The target is a bacterial ADP-ribose pyrophosphatase, or possibly one domain of it.

Target sequence: MALVKPCPQCGHSIVHYRNPVPTVDTLIHLPGRGVVLIERLNEPYGWALPGGFVDYGESAEAAAIREAKEETGLTVELTSLLGVYSHPSRDPRQHTLSVVYIAQALDPDELAAGDDAKNLSVFPVGQWPKPLCFDHERILNDYATLLNRVKPL

The site spans target strand residues E77 to L82, a helix bearing Y143 and L146, and the chain's end, R149 to L153. The binder is a 66-residue miniprotein.

Starting binder: GRQRILFRAFNGRLHDDIVVERRGDSAIVEYEGNTWRVDYDPDASDDDREFTLRILLDLIRFELAQ

In silico complex, binder last:
Amino acid sequence: MALVKPCPQCGHSIVHYRNPVPTVDTLIHLPGRGVVLIERLNEPYGWALPGGFVDYGESAEAAAIREAKEETGLTVELTSLLGVYSHPSRDPRQHTLSVVYIAQALDPDELAAGDDAKNLSVFPVGQWPKPLCFDHERILNDYATLLNRVKPL
Amino acid sequence: GRQRILFRAFNGRLHDDIVVERRGDSAIVEYEGNTWRVDYDPDASDDDREFTLRILLDLIRFELAQ
């Protein structure tokens, strides 16, 4: 929604756009172990998928790879788009949307909390820690449901 | 029917070793000597089924088959 406000210097109308802030999250599933989650250092406190804001001038894909490396130490390759999660209230801080990717760790033995991660752990699918931040419980449960559609024969 | 498919993953990589047999509400997937059944939502459209299959082929290759 665009807002029109007067310039405080001259009074002429200025158009101001109020758009949701784009974010990304990355679901890193380590085969045989589970999904990598981080414990947040800032509000809202709790466990979350690795992710963050998309910087100006950065693609969502690049942001997802960058945030995964910063928060988990892992170099990832994005393998799928899981979905876009955009309910206006999902983030208590502001109106955000998240583009959520599934990714493969290219260096899974390098898993370690980066210097700026408080804590991280790997959780078996469906055994999520509490509390989960944002709408991440919904995201993680959607992933578990998707996996349940594949049965080895 | 049963066919070997050339599948282009989300990241643009090609997968040419995957065999898929579509069976309406499900598909049979063979990859590297293993076989899986993929079950669709019974209410899914054909487009939704193909989107789901695309994601699940990536999961089979990168997460499940090792």

At the start, binder T35, R37 and D39 pair backbone to backbone with the target's last residues. The binder's helix lies against the target's, and binder F10 nestles among target L78 to L81 and Y101. All structures and binding effects here are computed, not measured, and may be mistaken. Each design edits the current lead, initially the starting binder.

What do W36E and R37Q do in the binder's pairing strand?

Result: The design ranks far worse and is dropped. Binder W36 had covered target V150, K151 and P152, while R37 paired with target K151. The variant cannot be placed reliably. Trading a large ring for a charge on this largely nonpolar patch is a plausible cause, but neither edit is isolated.

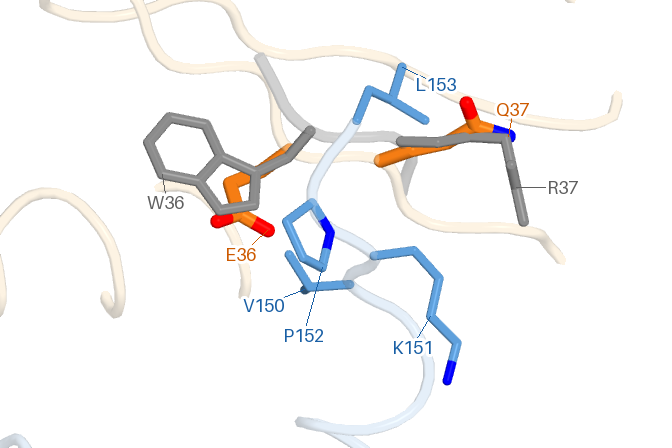
W36E and R37Q overlaid on the earlier pose, with old side chains gray, new ones orange and target V150 to L153 blue. The close-ups each come from a single predicted structure, whose polar contacts are dashed; the discussion ignores those that don't recur across predictions.

How does I55Q, in the binder's helix, fare?

Result: Predicted binding is greatly improved, and this becomes the current lead. Isoleucine only grazed target S80, L81 and L146. Glutamine rests against L146 and hydrogen-bonds to the target backbone at L81 and L82, probably satisfying polar groups that a hydrocarbon cannot.

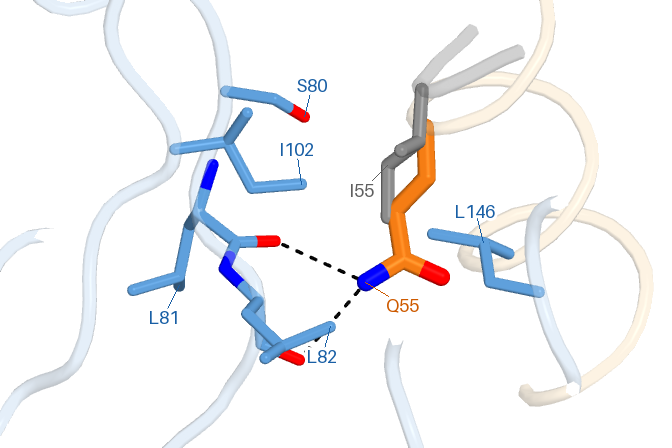
I55Q beside target S80, L81, L82 and L146.

What follows from Y40F in a loop and L56A in the helix?

Result: Computed binding goes up, and both edits are kept. Either ring at position 40 merely brushes target R149. Binder L56 had contacted target L146, R149 and V150, whereas alanine hardly reaches V150. These contacts do not explain the gain.

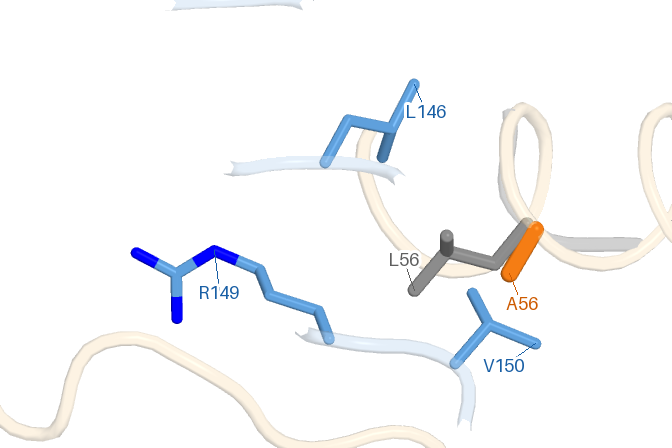
L56A near target L146, R149 and V150.

What if the pairing strand takes V38N and the following loop D41L?

Result: The pair is expected to reduce affinity sharply and is discarded. Position 38 stays marginal to the interface, binder L41 leans on target R149, and binder D58 loses a hydrogen bond to target S80. Asparagine suits strands less well than valine and may unsettle this one, though D41L could share the blame.

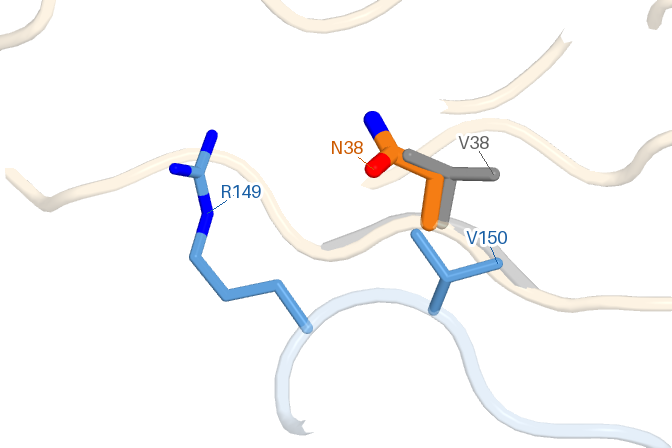
V38N near target R149 and V150.

How do the helix edits Q55W and F62T compare with the current lead?

Result: This is a much poorer predicted binder, so neither stays. Tryptophan hydrogen-bonds to target S80 and contacts L82, I102, Y143, L146 and L147, but glutamine's bonds to the backbone vanish. Threonine keeps target T79 and loses Q104, and binder D58 lets go of target T79 and S80. Broader nonpolar contact apparently cannot offset these losses.

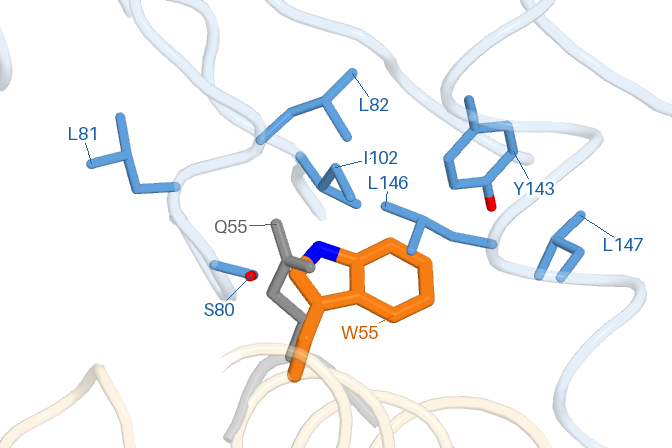
Q55W among target S80, L82, I102, Y143, L146 and L147.

What about Q55A with D58N, in the same helix?

Result: Computed binding falls steeply, and the current lead stands. Alanine still touches target L146 but cannot bond to the L81 and L82 backbone. Binder N58 touches target S80 without the hydrogen bond and loses T79. Both designs that replace Q55 suffer, suggesting that its bonds matter, although each carries another edit.

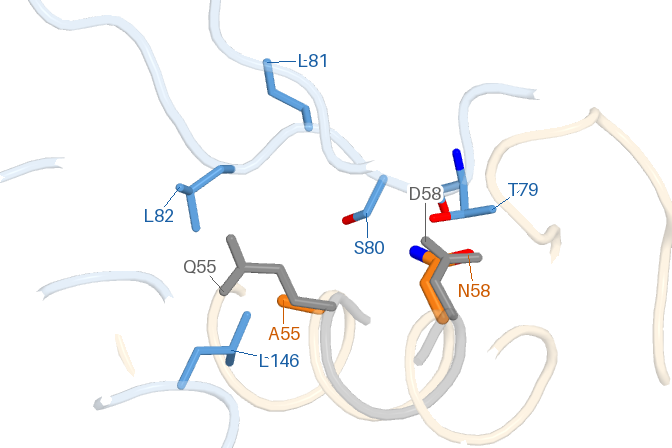
Q55A and D58N with target T79 to L82 and L146.

What happens with N34R in the pairing strand and R61I in the helix?

Result: The design ranks better and becomes the current lead. Neither position holds a lasting target contact before or after, so the contacts offer no reason. The bond from binder D58 to target S80 disappears, which suggests it is dispensable.

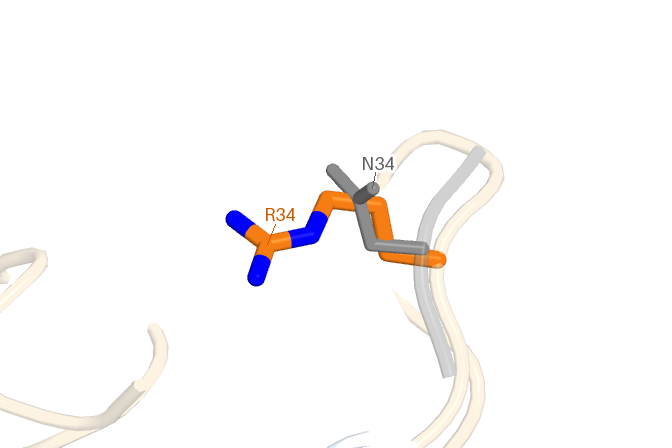
N34R, with no target residue near enough to draw.

Do D39Y in the pairing strand and L64S in the binder's tail change anything?

Result: Predicted binding is essentially unchanged, and neither is kept. Tyrosine preserves the backbone bond to target R149 and lies against R149 and K151, replacing a salt bridge to K151. Serine gives up leucine's contacts with target H29 and P31. The effects may be small or may cancel.

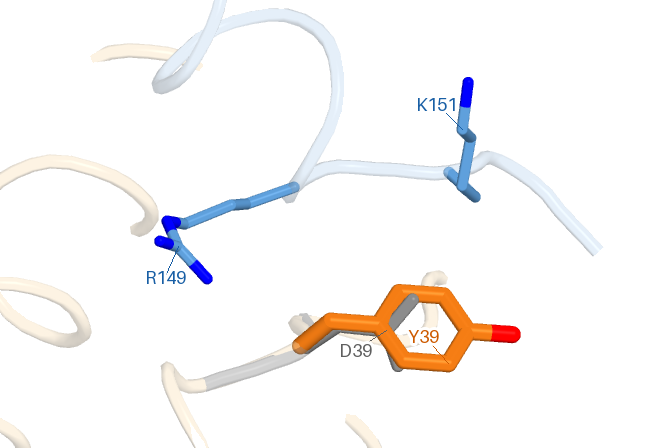
D39Y beside target R149 and K151.

What does the loop edit N11T do?

Result: It ranks about the same, so N11 stays. A hydrogen bond to target E77 becomes a simple contact, implying that the bond adds little.

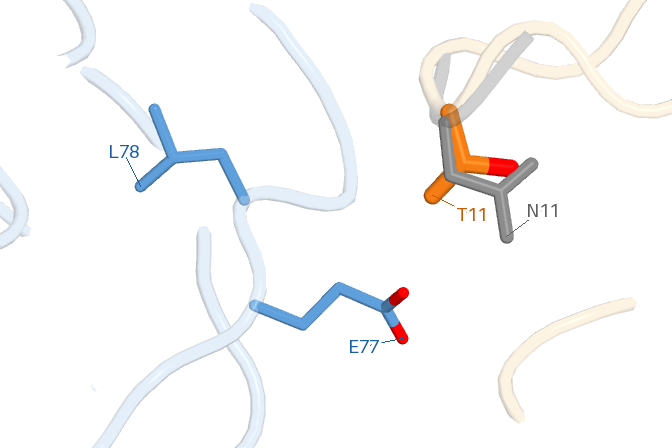
N11T next to target E77 and L78.

How does H15V, in the binder's second strand, rank?

Result: It is roughly level with the current lead and is set aside. Neither histidine nor valine steadily engages the target.

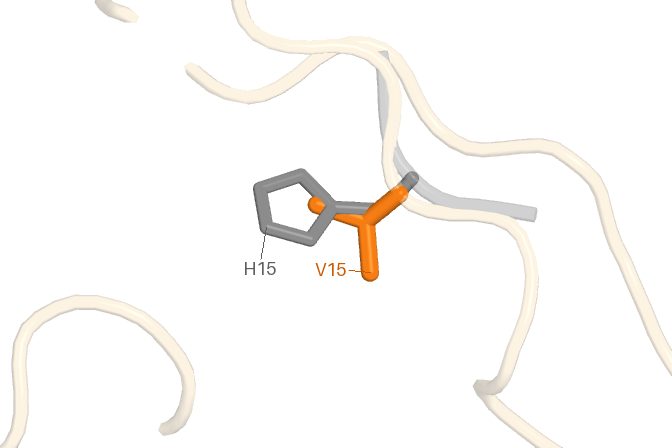
H15V, with no target residue close enough to show.

What does R37V do in the pairing strand?

Result: Computed binding holds steady, and R37 remains. Valine retains the backbone bond to target K151 and the contact with L153, as backbone pairing needs no particular side chain. This points toward W36E as the costlier edit in the first design, without proving it.

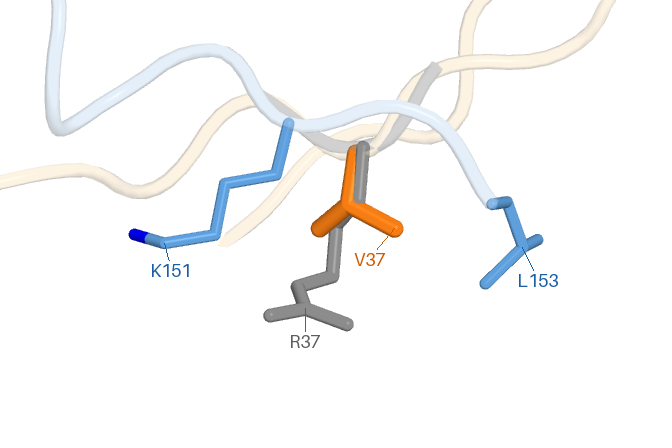
R37V alongside target K151 and L153.

What comes of F40L in the loop with F51V in the helix?

Result: Expected affinity is about the same, and both are left behind. Position 40 still skims target R149. The smaller V51 loses phenylalanine's contact with target L81, which seems peripheral.

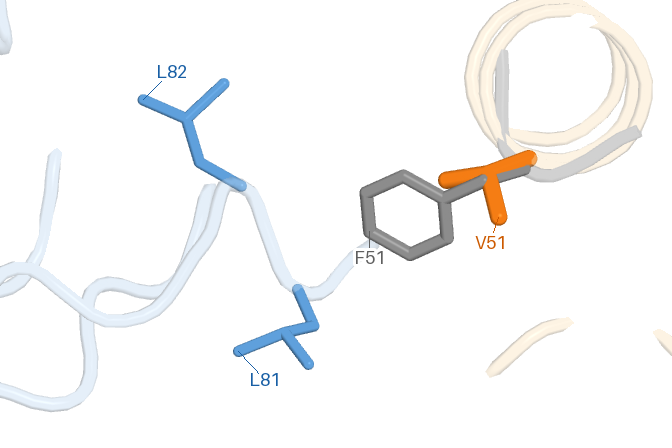
F51V near target L81 and L82.

Does the tail edit L64I make a difference?

Result: The ranking hardly moves, so L64 stays. Isoleucine keeps target H29 and exchanges P31 for T79 and Q104, apparently an even trade.

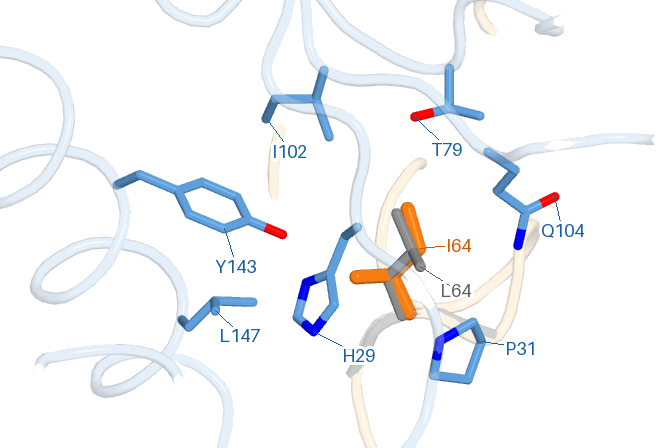
L64I amid target H29, P31, T79 and Q104.

How do W36Y in the pairing strand and F51R in the helix fare?

Result: This is a comparable predicted binder and is not adopted. Tyrosine covers target V150, K151 and P152 as tryptophan did, so another aromatic ring seems sufficient. Arginine loses target L81 and only grazes L82.

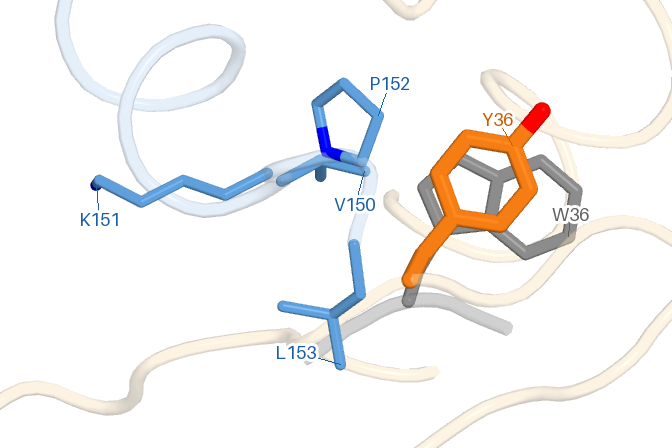
W36Y against target V150 to L153.

What is the effect of F40T in the loop and I60L in the helix?

Result: Predicted binding stays much the same, as does the lead's sequence, which takes neither edit. Threonine scarcely meets target R149, like the ring before it, and leucine preserves isoleucine's nonpolar contact with target V150.

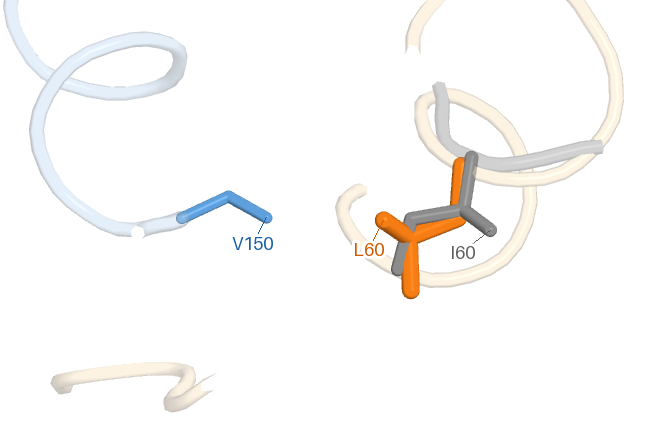
I60L beside target V150.

What if the helix takes A56I and L59H?

Result: The design ranks about equal and is not carried forward. Isoleucine reaches target L146 and V150, while histidine keeps target L147 but loses L146. One edit may compensate for the other.

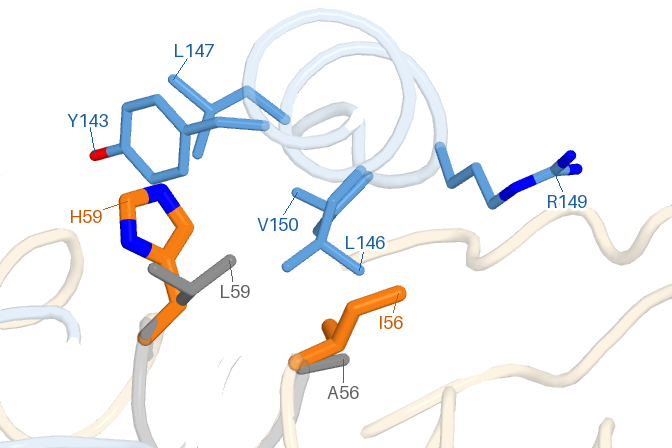
A56I and L59H near target L146, L147 and V150.

The best design overall carries N34R, Y40F, I55Q, L56A and R61I. It ranks far better than the start, and its interface is predicted with confidence.

Final binder: GRQRILFRAFNGRLHDDIVVERRGDSAIVEYEGRTWRVDFDPDASDDDREFTLRQALDLIIFELAQ

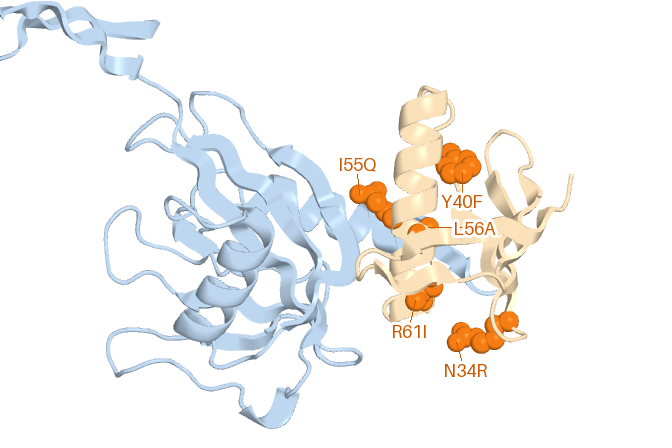
The final complex, with the target pale blue, the binder pale orange and side chains that differ from the start as orange spheres.

Against this target, the predictions most clearly favor glutamine at binder position 55, bonding to the target backbone at L81 and L82. They also favor a strand paired through binder positions 35, 37 and 39, with an aromatic ring at 36 over target V150 to P152. Binder F10, L59, I60 and F62 supply the surrounding nonpolar contact, though none is tested alone. Binder positions 11, 15, 37, 39, 40, 51 and 64 tolerate at least some substitution.

The changes to avoid, each seen only alongside another edit, are a negative charge at 36, tryptophan or alanine at 55, and V38N with D41L. Their partners R37Q, F62T and D58N also remain suspect. Well-placed hydrogen bonds to the target's backbone appear to do more for predicted affinity than added bulk.